User: The target is a bacterial gene transfer agent family protein.

Target sequence: MPHDETAMEAELQAKGLTAPRLTPALIDAQIVGEAYHVFPGTTLTVCALTLLNGFLVVGESAAASPENFDAEIGRRIARDNARSKIWALEGYLLRSILARALSPISAEG

Starting minibinder: GLVEVYARLLEAMTRLGEAATLEQRRELHEDMQEDIEEFIEKMLSGKPKTLAEQDEVIEEYHERSIERIEEALERFRKEQ

The two are predicted to dock like this:
Amino acid sequence: MPHDETAMEAELQAKGLTAPRLTPALIDAQIVGEAYHVFPGTTLTVCALTLLNGFLVVGESAAASPENFDAEIGRRIARDNARSKIWALEGYLLRSILARALSPISAEG
Amino acid sequence: GLVEVYARLLEAMTRLGEAATLEQRRELHEDMQEDIEEFIEKMLSGKPKTLAEQDEVIEEYHERSIERIEEALERFRKEQ
Repeated sequence: MPHDETAMEAELQAKGLTAPRLTPALIDAQIVGEAYHVFPGTTLTVCALTLLNGFLVVGESAAASPENFDAEIGRRIARDNARSKIWALEGYLLRSILARALSPISAEG
Repeated sequence: GLVEVYARLLEAMTRLGEAATLEQRRELHEDMQEDIEEFIEKMLSGKPKTLAEQDEVIEEYHERSIERIEEALERFRKEQ
């Protein structure tokens, strides 16, 4: 019962595509803390994830009406939204590292 | 080089995510605080650095991070 992300990783390795890249496991490895808050009287749940370097990412969820609110679902959606931001941050960092290696700006002296 | 060290760091991070619990990653984070502070100090103190000098500092930080992760993974394996 492998997760779709796990099956994709195995296929990439079998094809020899091991150059620098981001994986779901790497994204999860960044998370070193989770905290949640539900604003009283609302359906708004906020998740704050602390990353390995101390940076914080935030995600949120809200049900359209109070009768559709579920605390566990709200936390899960908020966390997933915060987690998806880690992908963007890590992608930017990877691109920045690659750009530094290919185009040194300091050559002007 | 900077890309090669960063690629090794990403591989180490992937292994960490596959093997370590949240609590174990918290322990690693605490151990890495001195490394993070040293990196920030080297990058921000003194006169401005060239891009090549910045790359050396970044590479050293990534190498140290790899060492921390590999030591932690060995420790976590022995705790099994």

Model: All structures and binding effects here are predicted, not measured.

User: The first mutant combines Q33→I in binder helix 2 with D55→N in helix 3. Q33 has no steady contact, while D55 forms a salt bridge with target R100. What happens?

Model: The modelled interface improves, making this the running best. I33 packs against target N53, N55 hydrogen-bonds to target R100, and binder I58 now meets that arginine too. Added packing may outweigh the lost charge pair, though neither mutation is tested alone.

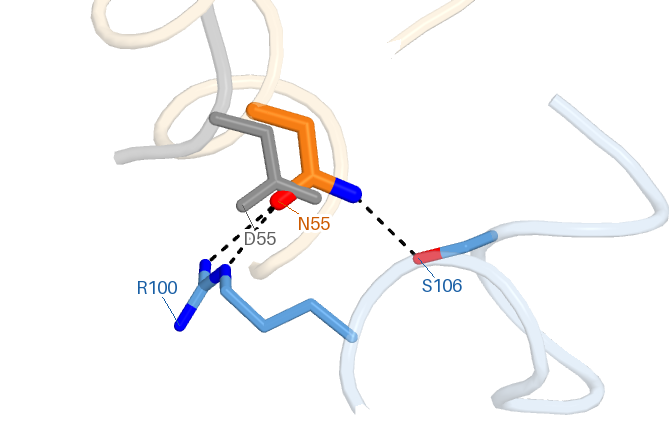
D55→N beside target R100 and S106, with the old side chain gray, the new one orange and target residues blue. Each close-up shows one of several predicted models, with close polar atoms joined by dashes; the text follows the consensus of the predictions, so the two can differ.

User: What about E4→V in helix 1 with L51→F in helix 3? E4 has no stable partner, and L51 grazes target R100, S103, I105 and S106.

Model: The modelled interaction is essentially unchanged, so the running best stays. V4 reaches target E11 and L17, and F51 rests against all four residues, without evident benefit.

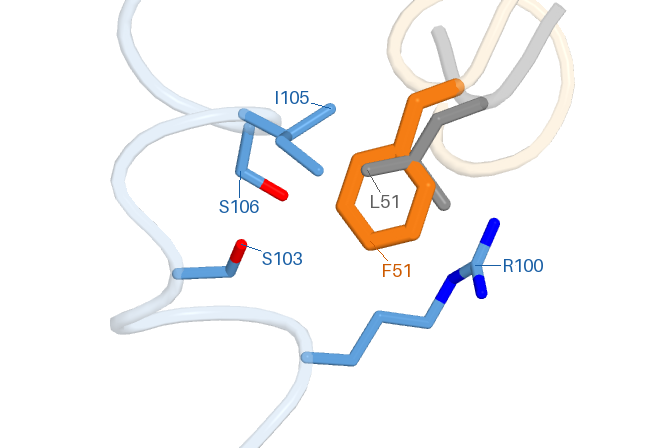
L51→F with target R100, S103, I105 and S106.

User: In helix 1, M13 lies against target L26, A29, Q30 and L52, and T14 hydrogen-bonds to target T23. How do M13→K and T14→V fare?

Model: This mutant is expected to be a much weaker binder. K13 retains only target L26 and Q30, while V14 touches target L26 but cannot make the hydrogen bond. A charge in a largely nonpolar patch and the missing hydroxyl could both cost.

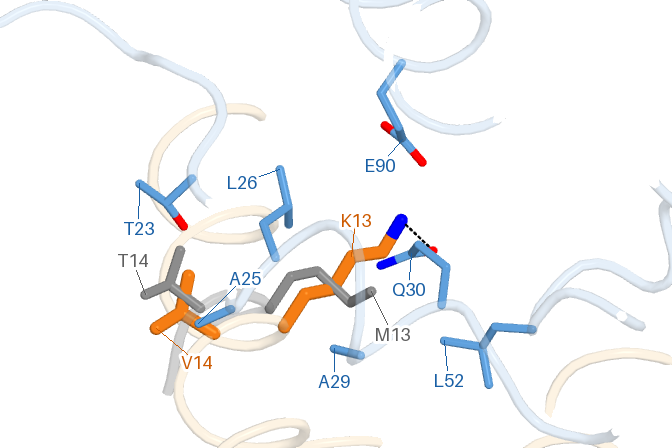
M13→K and T14→V near target T23, L26, A29, Q30 and L52.

User: And V3→A with Q54→N? V3 contacts target P20 and L98, and Q54 hydrogen-bonds to target R100.

Model: The modelled interface deteriorates sharply. Both replacements only skim their former partners, probably because they are too short.

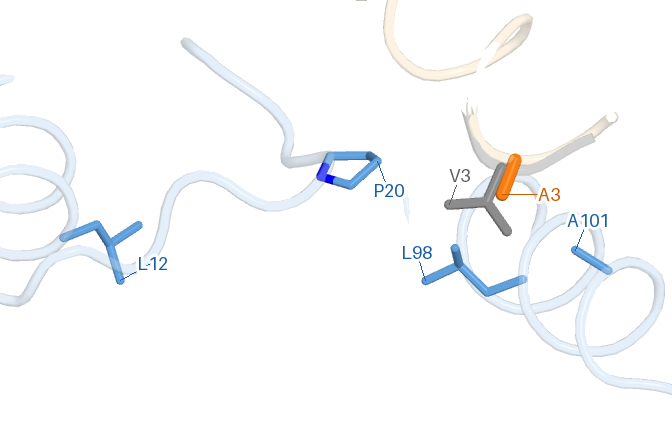
V3→A with target P20, L98 and A101.

User: Binder A7 sits on target P20, and binder L22, in helix 2, on target I31 and V32. What do A7→G and L22→F do?

Model: The modelled interaction gets weaker. F22 adds target G33, but G7 loses its contact, and binder R26 loses a hydrogen bond to target V32. Glycine may also loosen the helix.

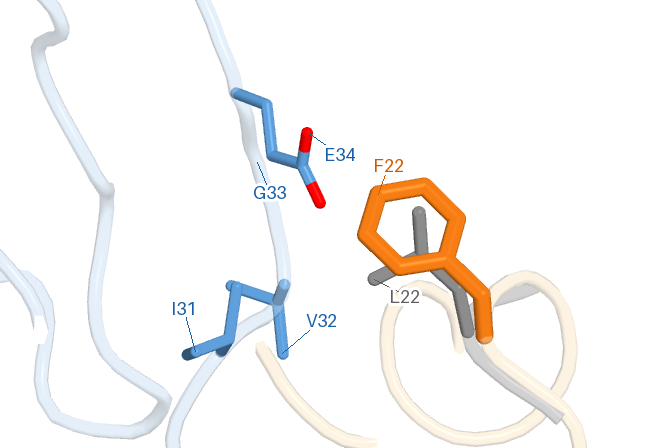
L22→F beside target I31, V32 and G33.

User: How about E18→K with I58→L? E18 brushes target A25, and I58 leans on target R100.

Model: A weaker binder is expected. K18 settles against target A25, but L58 hardly reaches target R100, and binder I33 loses target N53. Leucine's different branching may fit less well.

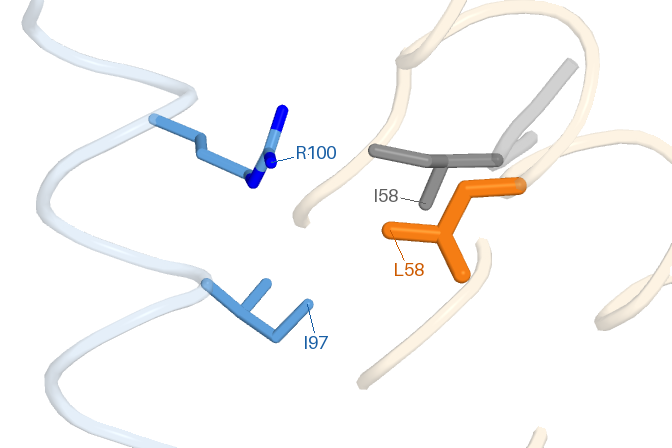
I58→L near target I97 and R100.

User: Next are L22→Q and H29→K in helix 2. Binder L22 touches target I31 and V32; H29 touches target V32 and L52 and hydrogen-bonds to the latter's backbone.

Model: The modelled interaction gets stronger, and this becomes the running best. Q22 keeps both partners, K29 lies along target T50 and L52, and binder E4 gains target L17. Flexible polar chains may suit this edge, though the contacts don't clearly explain the gain.

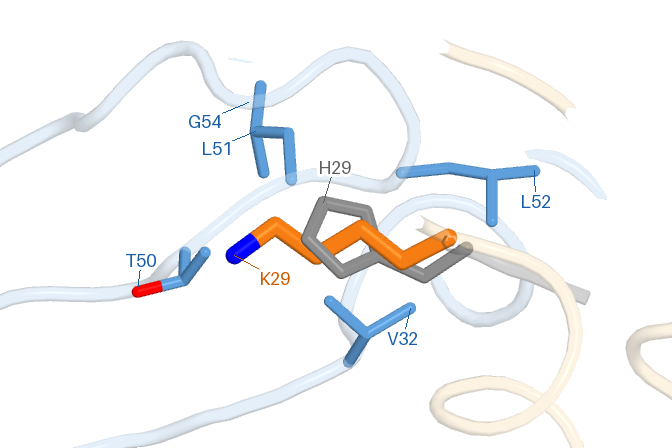
H29→K with target V32, T50 and L52.

User: What follows from L10→F and L28→P? Binder L10 nestles against target P20 and L26, while L28 only grazes target L52.

Model: The modelled interface deteriorates greatly, with no reliable placement of the binder. Proline probably disrupts helix 2, and phenylalanine may crowd its site.

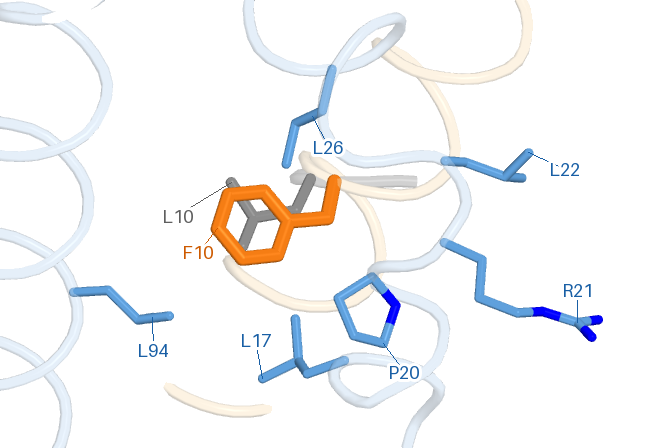
L10→F among target P20, L22 and L26.

User: Consider R25→K with K29→R. Binder R25 hydrogen-bonds to the backbone of target D28, A29 and I31; K29 contacts target T50 and L52.

Model: The modelled interaction gets far weaker. R29 adds backbone hydrogen bonds to target L51 and G54, but K25 loses the one to target D28, and binder T14 loses its bond to target T23. Lysine likely cannot match arginine's spread of donors.

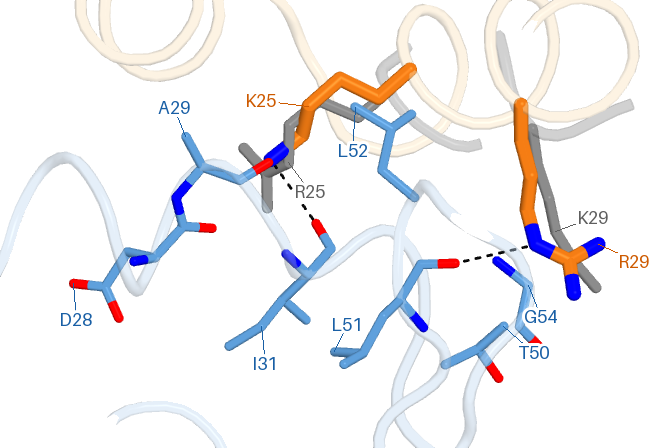
R25→K and K29→R with target D28, A29, I31, T50, L51, L52 and G54.

User: What of V3→S with M13→W? V3 rests on target P20 and L98, and M13 on target L26, A29, Q30 and L52.

Model: Expect a much weaker binder, for which no dependable pose emerges. Serine offers little nonpolar surface, and tryptophan may be too bulky.

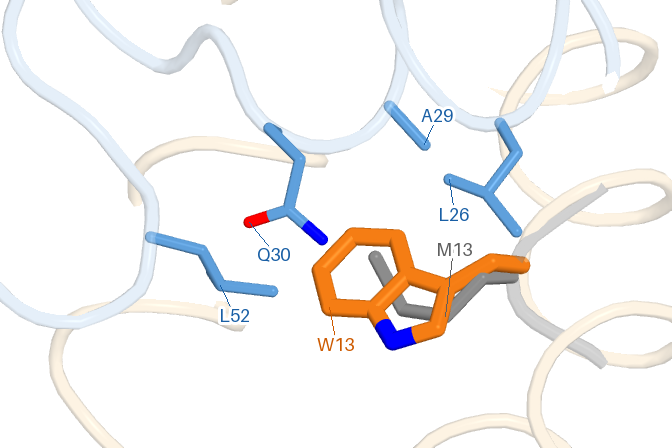
M13→W overlaid on the earlier design's pose, near target L26, A29, Q30 and L52.

User: Y6, in helix 1, covers target L93, L94 and I97, and R25 bonds to the target backbone. How does Y6→I with R25→F do?

Model: The modelled interface deteriorates severely, and the binder's position becomes uncertain. Phenylalanine cannot donate arginine's hydrogen bonds, and isoleucine probably covers less than tyrosine's ring.

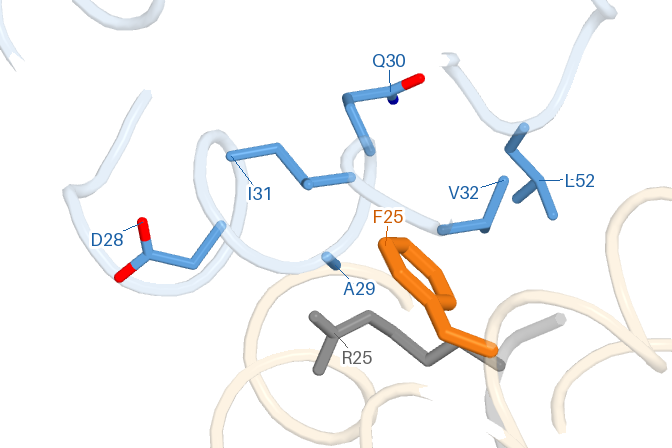
R25→F overlaid on the earlier design's pose, near target D28, A29 and I31.

User: And R25→L with R26→F? Besides R25's backbone bonds, binder R26 makes one to target V32.

Model: This is expected to be a far weaker binder, without a trustworthy pose. Neither new side chain can hydrogen-bond, though losing R25 might suffice.

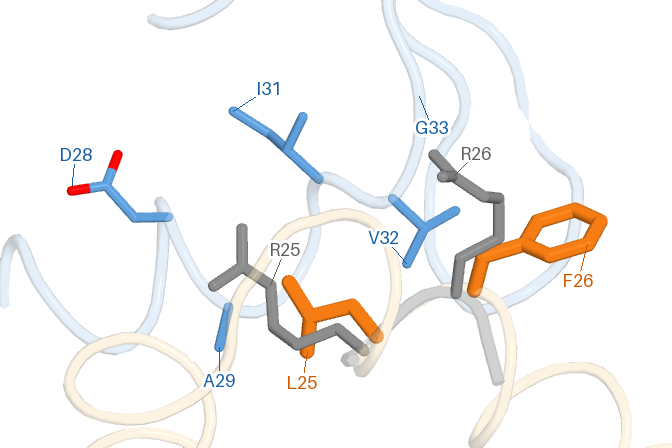
R25→L and R26→F overlaid on the earlier design's pose, near target D28, A29, I31 and V32.

User: What about Q22→H with I33→Y? Q22 touches target I31 and V32, and I33 touches target N53.

Model: The modelled interaction gets weaker, although H22 adds a hydrogen bond to target V32's backbone and Y33 adds target G54. The contacts don't explain it, but both rings tried at binder position 22 appear in poorer mutants.

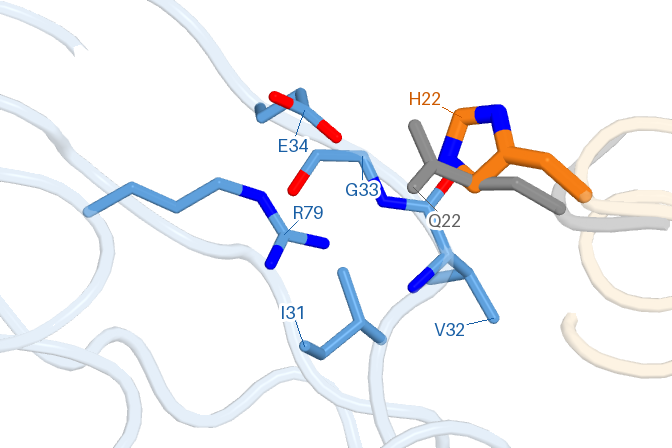
Q22→H beside target I31 and V32.

User: Suppose M13→F accompanies R25→Y. M13 occupies the patch around target L26 and L52, and R25 holds the target backbone at D28, A29 and I31.

Model: The modelled interface deteriorates badly, leaving no credible arrangement. Rigid rings probably reproduce neither methionine's pliable fit nor arginine's multiple bonds.

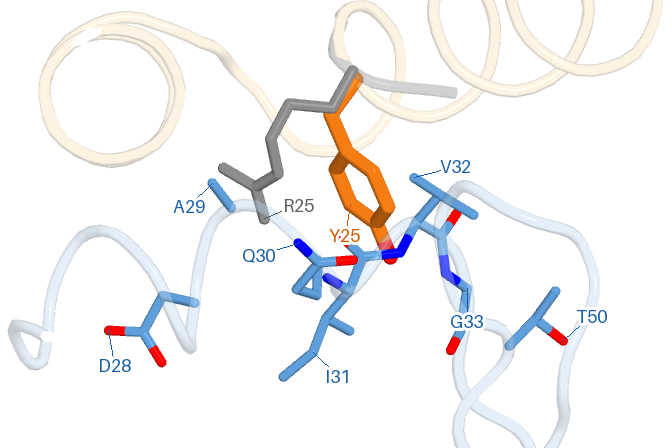
R25→Y overlaid on the earlier design's pose, near target D28, A29 and I31.

User: Binder E4 contacts target L17, and L28 skims target L52. What do E4→R and L28→D bring?

Model: A much weaker binder is expected, and its placement is unresolved. Aspartate may destabilize helix 2 or sit poorly near target L52; the charge reversal could also matter.

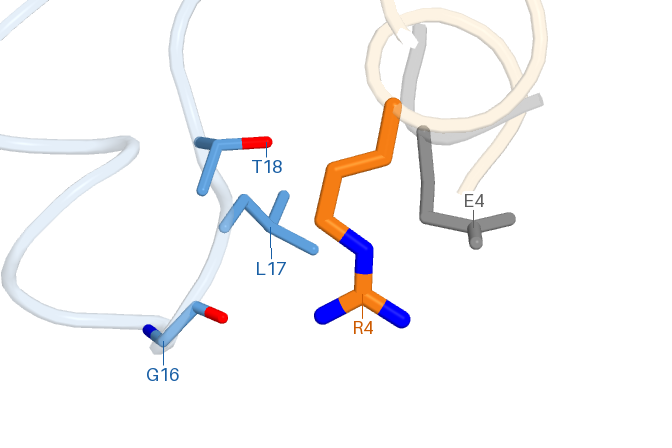
E4→R overlaid on the earlier design's pose, near target L17.

User: How about T14→W with E18→I? T14 hydrogen-bonds to target T23, and E18 lies against target A25.

Model: The modelled interaction gets much weaker, with no convincing pose. Tryptophan removes the hydroxyl and may collide with the target, though isoleucine could contribute.

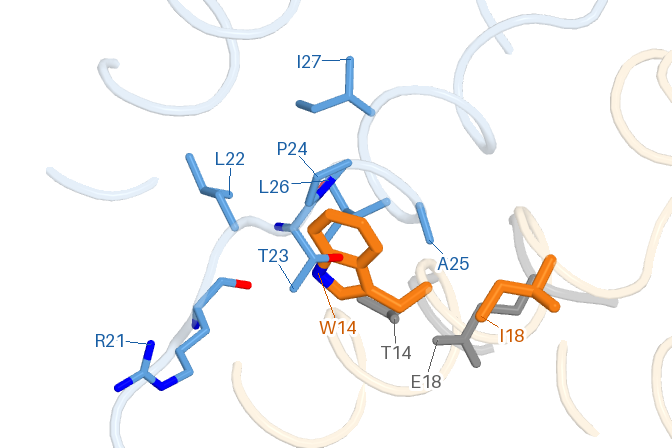
T14→W and E18→I overlaid on the earlier design's pose, near target T23 and A25.

User: And L2→V in helix 1 with I33→K? L2 meets target I97, R100 and A101, and I33 meets target N53.

Model: The modelled interface holds about level, and the running best stands. V2 only brushes those partners and K33 has no steady one, suggesting both contacts are dispensable.

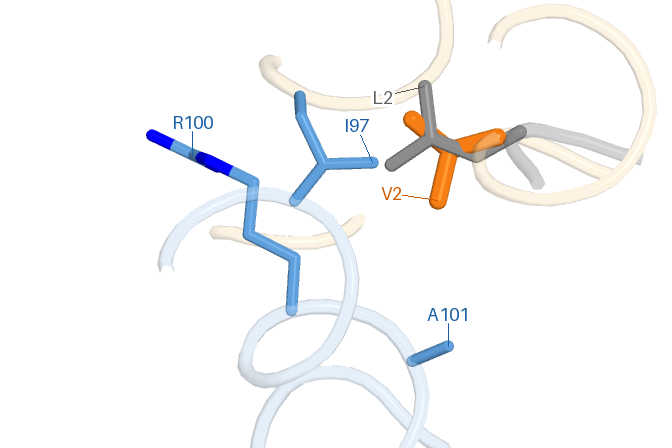
L2→V with target I97, R100 and A101.

User: What happens with R26→L and L51→M? Binder R26 hydrogen-bonds to target V32's backbone, and binder L51 touches target I105.

Model: This mutant is expected to be a stronger binder and becomes the running best. Binder L26 packs against target V32, M51 spans target I105 and S106, and binder Q22 gains target G33. Nonpolar packing may more than replace the hydrogen bond, but the credit cannot be divided.

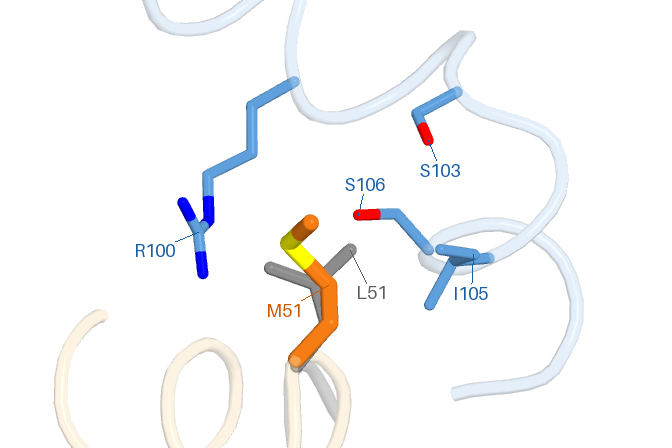
L51→M with target I105 and S106.

User: Which design is best overall?

Model: That one, carrying L22→Q, R26→L, H29→K, Q33→I, L51→M and D55→N. It is expected to be a much stronger binder than the start, with a confidently modelled interface.

Final sequence: GLVEVYARLLEAMTRLGEAATQEQRLELKEDMIEDIEEFIEKMLSGKPKTMAEQNEVIEEYHERSIERIEEALERFRKEQ

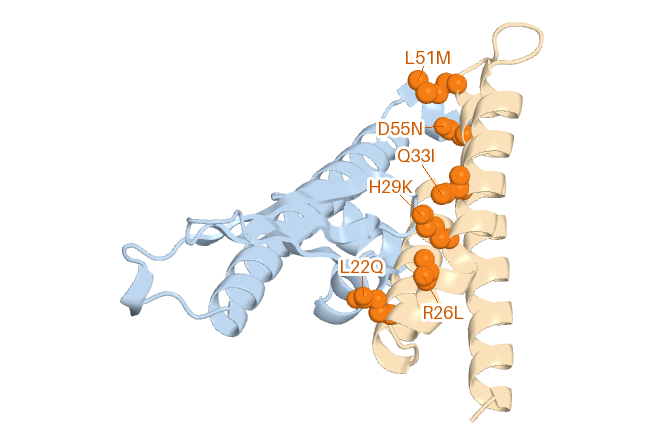
The final complex, with the target pale blue, the binder pale orange and changed side chains as orange spheres.

User: What does this target want from a binder?

Model: Since mutations come in pairs, individual roles are inferred. The predictions favor a nonpolar face on helix 1: V3, Y6, A7 and L10 across target P20, L26, L94, I97 and L98, with flexible M13 by target L52. Binder T14 supplies a small hydroxyl group for target T23.

In helix 2, they favor arginine at 25 for the target backbone at D28, A29 and I31, with glutamine at 22, leucine at 26 and lysine at 29 nearby. In helix 3, binder Q54, N55 and I58 offer amides and packing to target R100, while M51 reaches target I105. Binder positions 2 and 33 seem more forgiving.

Avoid replacing binder R25 or T14, shrinking V3, A7 or Q54, placing rings at 10, 13 or 22, adding charge at 13, or putting proline or aspartate at 28.